Engineer: The target is the bacterial transcription regulator PadR N-terminal domain-containing protein: MATAVPALSYTGLFVLQALERGHRFGFDIMDVTGLPSGTIYPALRRLEALALVRSDWEPNHRAREEGRPRRRYYELTPAGRRRLGEAEVRYRALGRLFARRSSS

The starting antibody Fv, with its heavy chain (HC) and light chain (LC) each numbered sequentially, is: VH: QVQLVQSGAEVKKPGSSVKVSCKASGYTFTNYFINWVRQAPGQGLEWMGRVYIKDGRTDYAEKFKKRVTITADKSTSTAYMELSSLRSEDTAVYYCARLQLLPIPRNYWGQGTLVTVSS VL: EIVLTQSPDFQSVTPKEKVTITCSANSALKYVYWYQQKPDQSPKLWVHGTSRLASGVPSRFSGSGSGTDFTLTINSLEAEDAATYYCHHIRSHPRTFGGGTKVEIK

A model of the two together, with the target as the first chain:
């Protein structure tokens, strides 16, 4: 009940947001977040270890039909969706408290 | 300050190729993608492809896959888009862009390069 | 490939009037993005995450929608709002744009 759940890192939050928006490949997550591979893939690995994200290889036939190598895709788990929702509520509450400071 | 500066306008004949450059400054070039988007006169925006600068991996839209090559030169912080077998419908303004939409949007577009294909 | 269909293609609107632009997708999206483009300029991100205004965008703009149907609204058109507006998705590759809606002052 009073057990504290560790807060997501900013990187973890951004990765979950990208996944929630439908970006299933690490390459796309890097592109939309502007974060490098050395940041994104460790974050995906940690999130998967926490069962907030799951991954698998895309089916061979789809990759062959599109003329490209197989890619590892990532998806939010139900726990990941809940954790993202909690983090977003927390960020909105904090943003409201400090919204009157500066616009940069 | 992030800037993407593109090469100048070109006039080409059908069947030839064009190579547009995009010189980046103000950030660590190798850590990001460069996306290429074109716009024919009076038409909408059309995503062509992207390159991840660090390792040169590309993704191309199916429409362009057989004719487009996107490359980068890390030593000059310059990305390139080459479109071959040009046709009149390839007349367009070609943009390079660094498109960051999360968490806070940071969109940086080149000024565009007009490529005119006419006989 | 996700196809985004905008309507109308073109509007000529009296100043201070409401402008409504629609964007329909051929499959469900969680979010769309809107770009504004003026003649001879690069596109500018205008609305992100369906409803969040980009920095510097006037409050007369709003975005809404879910599923396959999304809307950009200008509740009182100003002269500087004359431009072409594009919806955009980044849910999958290829990323695609709508065909655009040109808004002019009547």
């Amino acid at each position: 009940m009073a057990t504290a759940v560790p807060a997501l890192s900013y990187t973890g939050l951004f990765v979950l947001q990208a996944l929630e928006r439908g970006h299933r490949f690490g390459f796309d997550i890097m592109d939309v977040t502007g974060l490098p591979s050395g940041t994104i893939y460790p974050a995906l690995r940690r999130l998967e270890a926490l069962a907030l994200v799951r991954s698998d290889w895309e089916p061979n036939h789809r990759a062959r039909e599109e003329g490209r190598p197989r890619r590892r895709y990532y998806e939010l788990t139900p726990a990941g969706r809940r954790r993202l929702g909690e983090a977003e509520v927390r960020y909105r509450a904090l943003g409201r408290l400090f919204a009157r400071r500066s616009s940069s | 300050q992030v800037q993407l500066v593109q090469s100048g306008a070109e006039v080409k004949k059908p069947g030839s190729s064009v190579k547009v450059s995009c010189k980046a400054s103000g950030y660590t070039f190798t850590n990001y993608f460069i996306n290429w988007v074109r716009q024919a006169p009076g038409q909408g925006l059309e995503w062509m492809g992207r390159v991840y600068i660090k390792d040169g991996r590309t993704d191309y839209a199916e429409k362009f896959k057989k004719r487009v090559t996107i490359t980068a030169d890390k030593s000059t912080s310059t990305a390139y888009m080459e479109l071959s077998s040009l046709r009149s419908e390839d007349t367009a303004v070609y943009y390079c862009a660094r498109l960051q939409l999360l968490p806070i949007p940071r969109n940086y577009w080149g000024q565009g390069t007009l490529v005119t294909v006419s006989s | 490939e996700i196809v985004l269909t905008q309507s109308p293609d073109f509007q000529s609107v009296t100043p201070k009037e409401k402008v409504t632009i629609t964007c329909s997708a051929n499959s469900a999206l969680k979010y769309v993005y809107w770009y504004q483009q003026k003649p001879d300029q690069s596109p500018k991100l205008w609305v992100h995450g369906t409803s969040r205004l980009a920095s510097g965008v006037p409050s007369r703009f709003s975005g809404s929608g879910s599923g396959t149907d999304f809307t950009l609204t200008i509740n009182s058109l100003e002269a500087e709002d004359a431009a072409t507006y594009y919806c955009h998705h980044i849910r999958s590759h290829p990323r695609t744009f709508g065909g655009g809606t040109k808004v002019e002052i009547k």

Analyst: Every structure and binding outcome here is computed rather than measured.

Engineer: Would HC Leu102Met bind the target better or worse than the starting design?

Analyst: About the same, by prediction, so the starting design stays. In CDR-H3, HC Leu102 packs against the target's Ala18, Arg21, Val32 and Thr33. Methionine trades Thr33 for Gln17 and keeps the backbone hydrogen bond with Val32, suggesting that either flexible hydrophobic side chain fits.

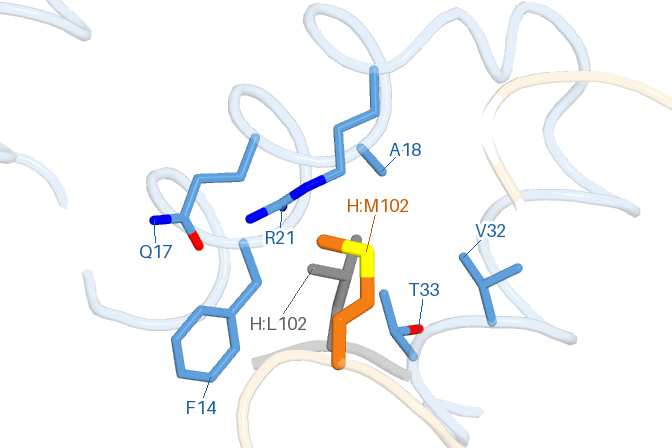
HC Leu102Met near target Ala18, Arg21 and Val32, with the old side chain gray, the new one orange and target residues blue. Throughout, dashed lines are the polar contacts of just the one model drawn; the discussion ignores those that don't recur across predictions.

Engineer: Would HC Asn35Phe/Arg50Gln/Tyr52Met with LC Arg91Leu be a gain or a loss?

Analyst: A large predicted loss, with no reliable pose, so it is dropped. In CDR-H2, HC Arg50 forms salt bridges with target Asp28 and Asp31, while HC Tyr52 lies against target Phe27 and Met30. The other two positions only graze the target. Losing the positive charge plausibly hurts, but four simultaneous mutations obscure the cause.

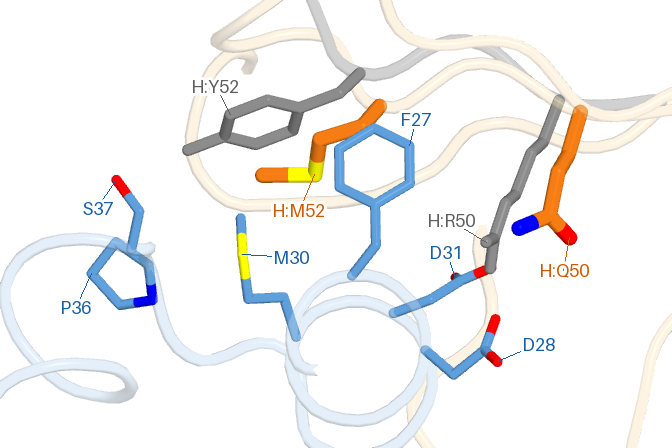
HC Arg50Gln/Tyr52Met overlaid on the earlier pose, near target Phe27, Asp28, Met30 and Asp31.

Engineer: Does LC Lys30Ser bring about stronger binding?

Analyst: No, predicted binding roughly matches the starting design, which we keep. The CDR-L1 lysine sits near the like charge of target Arg81. Serine removes that pairing and hydrogen-bonds to the backbone of target Glu20, yet these apparently favorable changes bring no clear benefit.

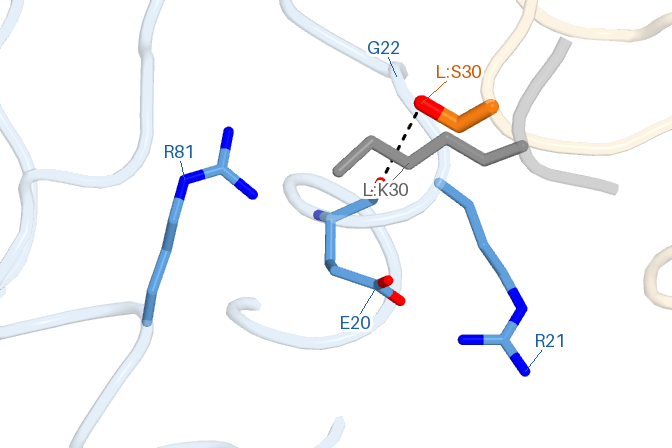
LC Lys30Ser near target Glu20 and Arg81.

Engineer: What does HC Leu102Trp do to binding?

Analyst: It sharply weakens predicted binding and is discarded. The mutant has no dependable pose. Since leucine and methionine both fit beside target Ala18, Arg21 and Val32, the rigid indole is probably too bulky for that space.

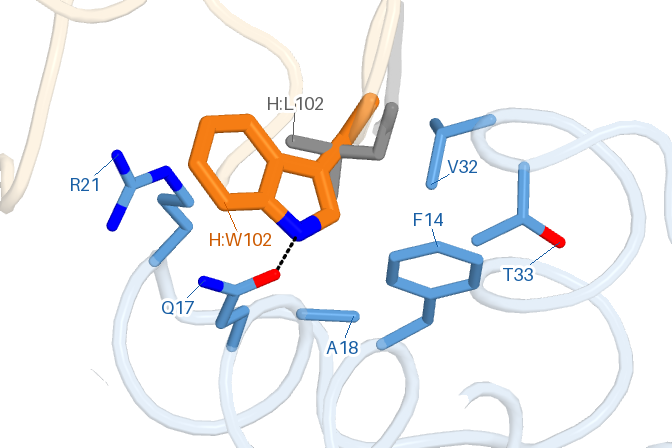
HC Leu102Trp near target Ala18, Arg21, Val32 and Thr33.

Engineer: Is binding impaired by HC Phe33Val?

Analyst: Not at all; it's predicted to improve, making this the best design so far. Valine in CDR-H1 touches the same target residues as phenylalanine: Phe27, Met30 and Asp31. Meanwhile, HC Tyr52 gains packing and a hydrogen bond to the backbone of target Ser37, although HC Arg50 comes near the like charge of target Arg71. The smaller side chain may let the neighboring tyrosine settle against the target.

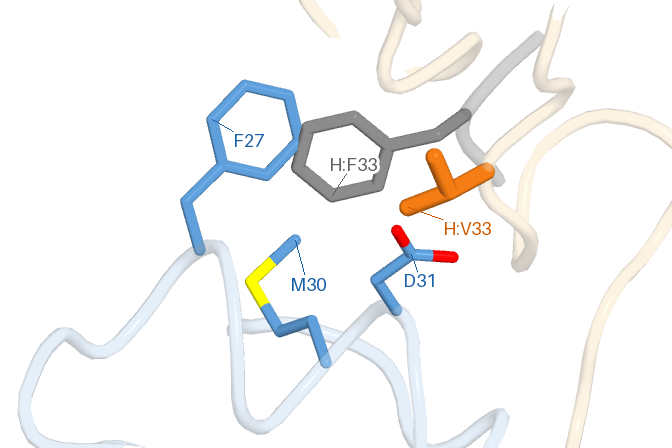
HC Phe33Val near target Phe27, Met30 and Asp31.

Engineer: Would HC Arg50Tyr with LC Tyr31Asn/Arg95Ser bind better or worse than that?

Analyst: Far worse in the prediction, with no trustworthy pose, so we leave it. Both arginines form salt bridges with target Asp31, and HC Arg50 also pairs with target Asp28. LC Tyr31 hydrogen-bonds to target Glu20. Stripping both positive partners from the acidic patch is a likely cause, though no mutation is isolated.

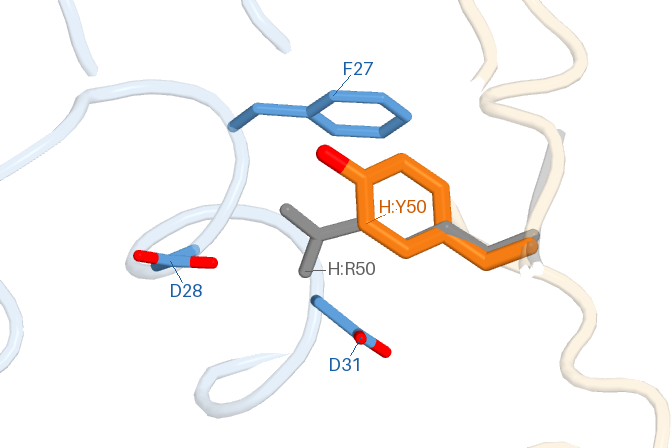
HC Arg50Tyr overlaid on the earlier pose, near target Phe27, Asp28 and Asp31.

Engineer: Would HC Tyr32Ser/Arg50Ser/Asp59Tyr with LC Tyr31Phe be a gain or a loss?

Analyst: A heavy predicted loss, also set aside. Beforehand, HC Tyr32 rests on target Gly34 and HC Asp59 on target Phe27. The mutations remove the charge at HC 50 and the LC Tyr31 hydroxyl, both suited to acidic partners, but without a credible pose their effects remain uncertain.

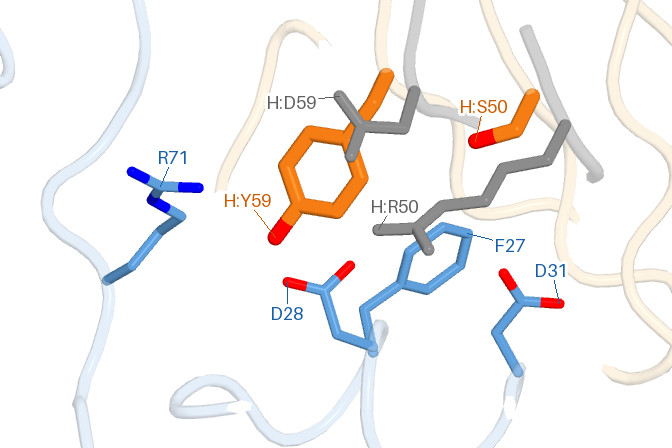
HC Arg50Ser/Asp59Tyr near target Phe27, Asp28, Asp31 and Arg71.

Engineer: Does HC Arg50Leu/Arg57Lys with LC Ser51Gly/Arg52Glu bring about stronger binding?

Analyst: No, predicted binding weakens greatly, no convincing pose emerges, and the mutant is dropped. HC Arg57 normally packs against target Phe27 and hydrogen-bonds to target Tyr41. In CDR-L2, LC Ser51 has no stable contact, and LC Arg52 lies near target Arg21, where glutamate might seem helpful. The feature shared with several earlier losses is an uncharged HC 50, which is suggestive but not proof.

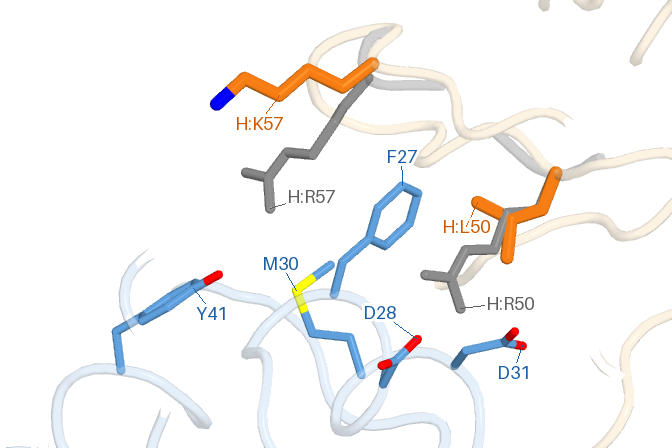
HC Arg50Leu/Arg57Lys overlaid on the earlier pose, near target Phe27, Asp28, Asp31 and Tyr41.

Engineer: What does HC Tyr32Glu/Val33Leu/Asn35Asp with LC Arg91Ile do to binding?

Analyst: It weakens predicted binding severely, leaving no reliable pose, so HC Phe33Val remains our only mutation. HC Asn35 hydrogen-bonds to target Asp31 in the best design so far, and aspartate there could repel it. The mutant also alters the residues lying against target Gly34, Phe27 and Met30, so other causes are possible.

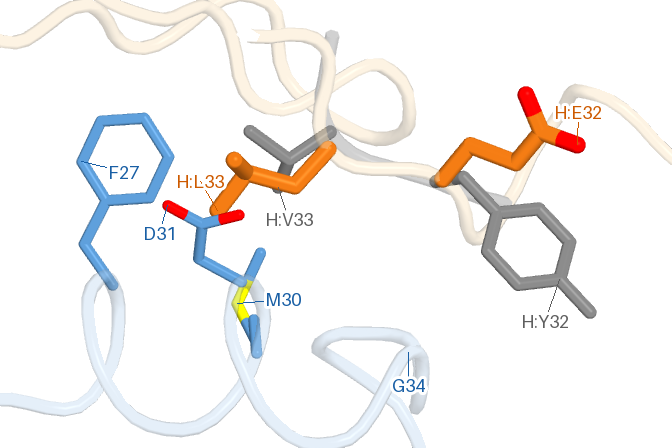
HC Tyr32Glu/Val33Leu overlaid on the earlier pose, near target Phe27, Met30, Asp31 and Gly34.

Engineer: Is binding impaired by LC Ser92Asp?

Analyst: No, it's enhanced in the prediction, and we carry it forward. The CDR-L3 serine has no lasting contact, whereas aspartate forms a salt bridge with target Arg24. That added charge pair probably accounts for the gain.

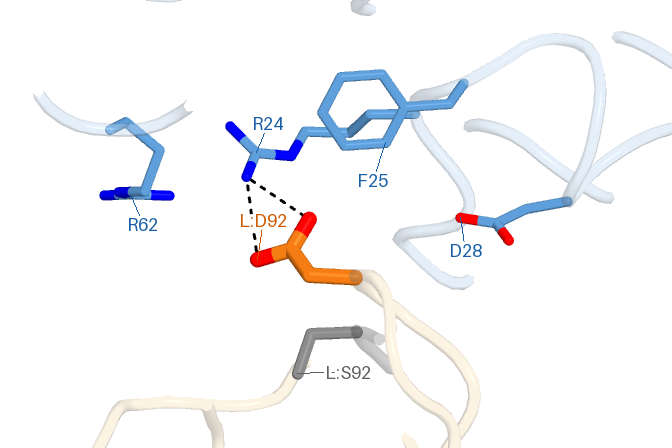
LC Ser92Asp near target Arg24, Phe25, Asp28 and Arg62.

Engineer: Would HC Lys54Gly with LC Tyr31Glu/Arg91Pro bind better or worse than the best design so far?

Analyst: Better, by prediction, and all three are kept. LC Glu31 gives up tyrosine's hydrogen bond to target Glu20 but forms a salt bridge with target Arg21, which also gains a hydrogen bond from LC His48. LC Pro91 removes a positive charge near target Arg24 and packs against target Gly22 and His23, although LC Ile90 loses some contacts. HC 54 makes no consistent contact either way. Better charge matching is a reasonable explanation, but the credit belongs to the group.

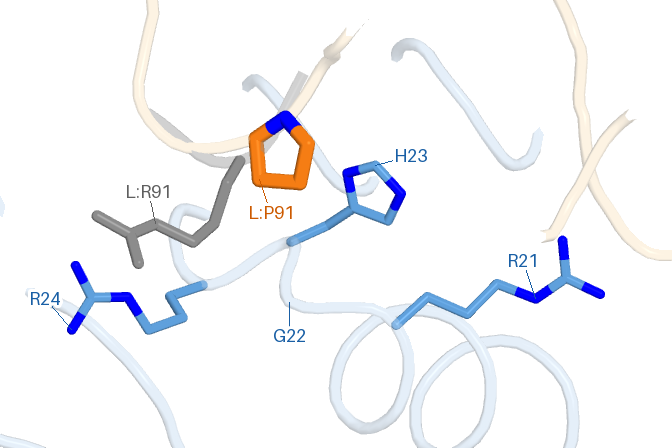
LC Arg91Pro near target Arg21, Gly22, His23 and Arg24.

Engineer: Would HC Tyr32Gln/Tyr52Thr/Leu101Trp with LC Tyr33Leu be a gain or a loss?

Analyst: A large predicted loss, so it goes no further. HC Thr52 retains only target Met30, losing Phe27, Pro36 and Ser37. HC Gln32 leaves target Gly34, and HC Trp101 keeps the backbone bond with target Val32 but loses Arg21. LC Leu33 gives up tyrosine's faint contacts. The interface thins in several places, and any of them could contribute.

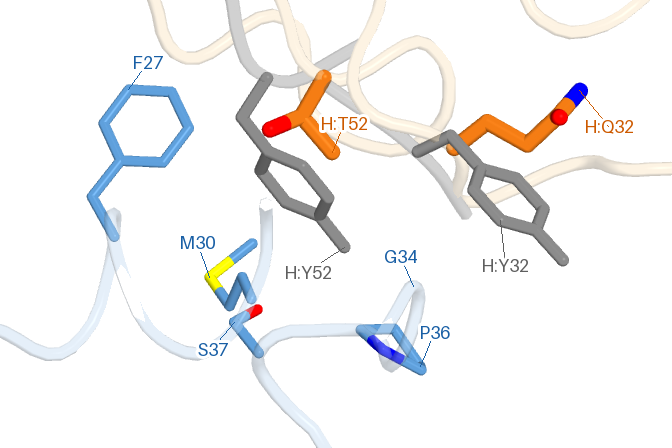
HC Tyr32Gln/Tyr52Thr near target Phe27, Met30, Gly34, Pro36 and Ser37.

Engineer: Does HC Tyr52Phe bring about stronger binding?

Analyst: No, predicted binding falls steeply, and tyrosine stays. Phenylalanine still touches target Phe27 and Met30, but loses the hydrogen bond to the Ser37 backbone and the packing against Pro36 and Ser37. HC Val33 also loses target Phe27, and HC Lys65 its bond to target Glu66. Only a hydroxyl is removed, so that group seems to anchor the ring and help position the surrounding interface.

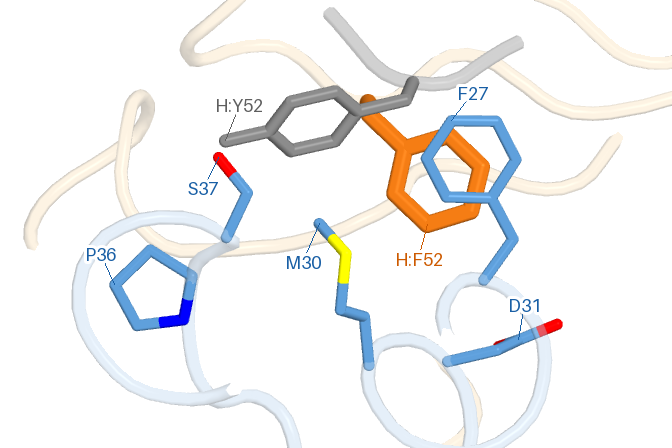
HC Tyr52Phe near target Phe27, Met30, Pro36 and Ser37.

Engineer: What does HC Phe29Ile/Arg50Lys/Arg98Lys with LC Arg52Lys do to binding?

Analyst: It strengthens predicted binding, giving a new best design so far. HC Lys50 preserves the salt bridges to target Asp28 and Asp31, so arginine itself is not required. LC Lys52 no longer sits near target Arg21, HC Lys98 just brushes target Gly34, and HC 29 stays out of contact. However, HC Tyr32 and LC His48 lose contacts, and HC Asp59 approaches target Asp28. These mixed changes don't clearly explain the gain.

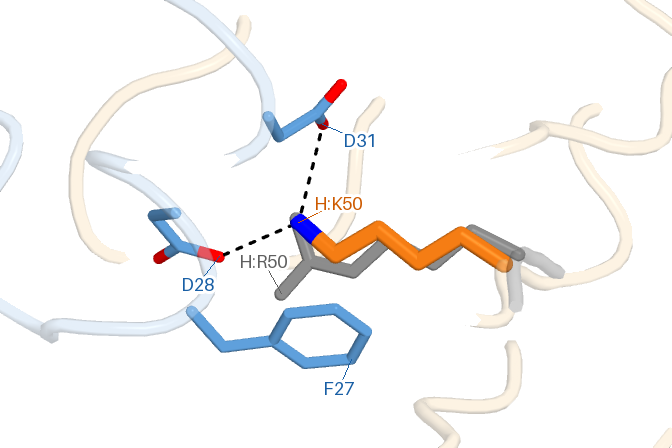
HC Arg50Lys near target Phe27, Asp28 and Asp31.

Engineer: Is binding impaired by HC Leu99Pro?

Analyst: Yes, badly in the prediction, so leucine stays. It only skims target Asp31 and Val32, and proline still skims Asp31. Elsewhere, HC Leu102 loses packing against target Arg21 and HC Lys50 against target Asp31, despite a new salt bridge from LC Arg95 to target Asp28. Proline's constrained backbone may distort CDR-H3.

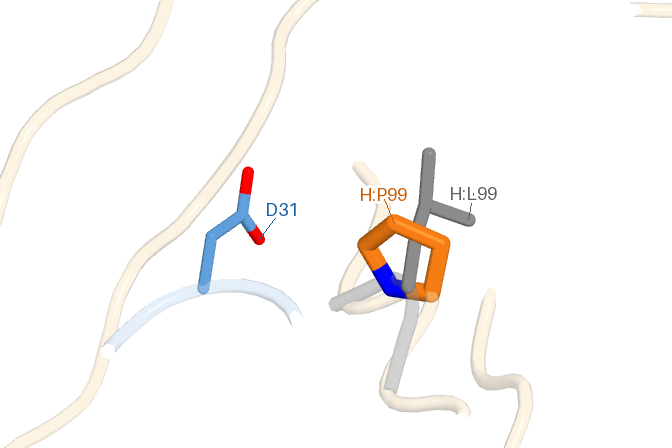
HC Leu99Pro near target Asp31.

Engineer: Which design is best overall?

Analyst: The one carrying HC Phe29Ile/Phe33Val/Arg50Lys/Lys54Gly/Arg98Lys and LC Tyr31Glu/Arg52Lys/Arg91Pro/Ser92Asp. It has a confidently modelled interface and is predicted to bind far better than the start.

Its sequence is: VH: QVQLVQSGAEVKKPGSSVKVSCKASGYTITNYVINWVRQAPGQGLEWMGKVYIGDGRTDYAEKFKKRVTITADKSTSTAYMELSSLRSEDTAVYYCAKLQLLPIPRNYWGQGTLVTVSS VL: EIVLTQSPDFQSVTPKEKVTITCSANSALKEVYWYQQKPDQSPKLWVHGTSKLASGVPSRFSGSGSGTDFTLTINSLEAEDAATYYCHHIPDHPRTFGGGTKVEIK

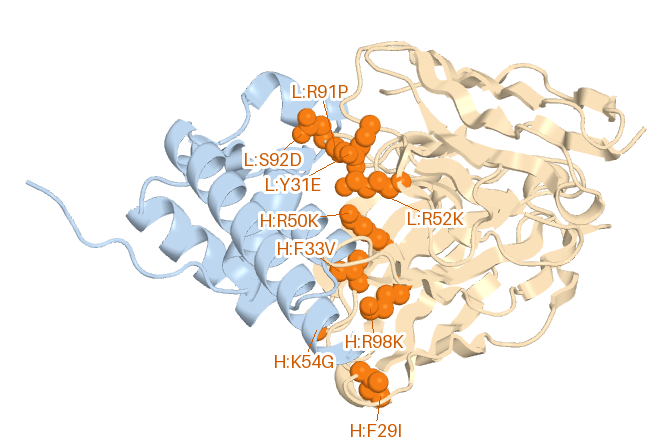
The whole final complex, with the target pale blue, the binder pale orange and side chains that differ from the start as orange spheres.

Engineer: What does this target want from a binder?

Analyst: The predictions favor matching its charges locally. Target Asp28 and Asp31 suit lysine or arginine at HC 50, supported by LC Arg95 and HC Asn35. Target Arg24 suits aspartate at LC 92. Glutamate at LC 31, facing target Arg21, and proline at LC 91 also fit, though they are only tested together.

Around target Phe27 and Met30, the predictions favor a compact valine at HC 33 and tyrosine at HC 52, with its hydroxyl reaching the target's Ser37 backbone. CDR-H3 should keep its backbone bonds to target Val32 and Thr33, with leucine or methionine at HC 102.

They argue against tryptophan at HC 102, proline at HC 99 and losing the HC Tyr52 hydroxyl. Removing the positive charge at HC 50 also looks costly, although that evidence comes entirely from combined mutations.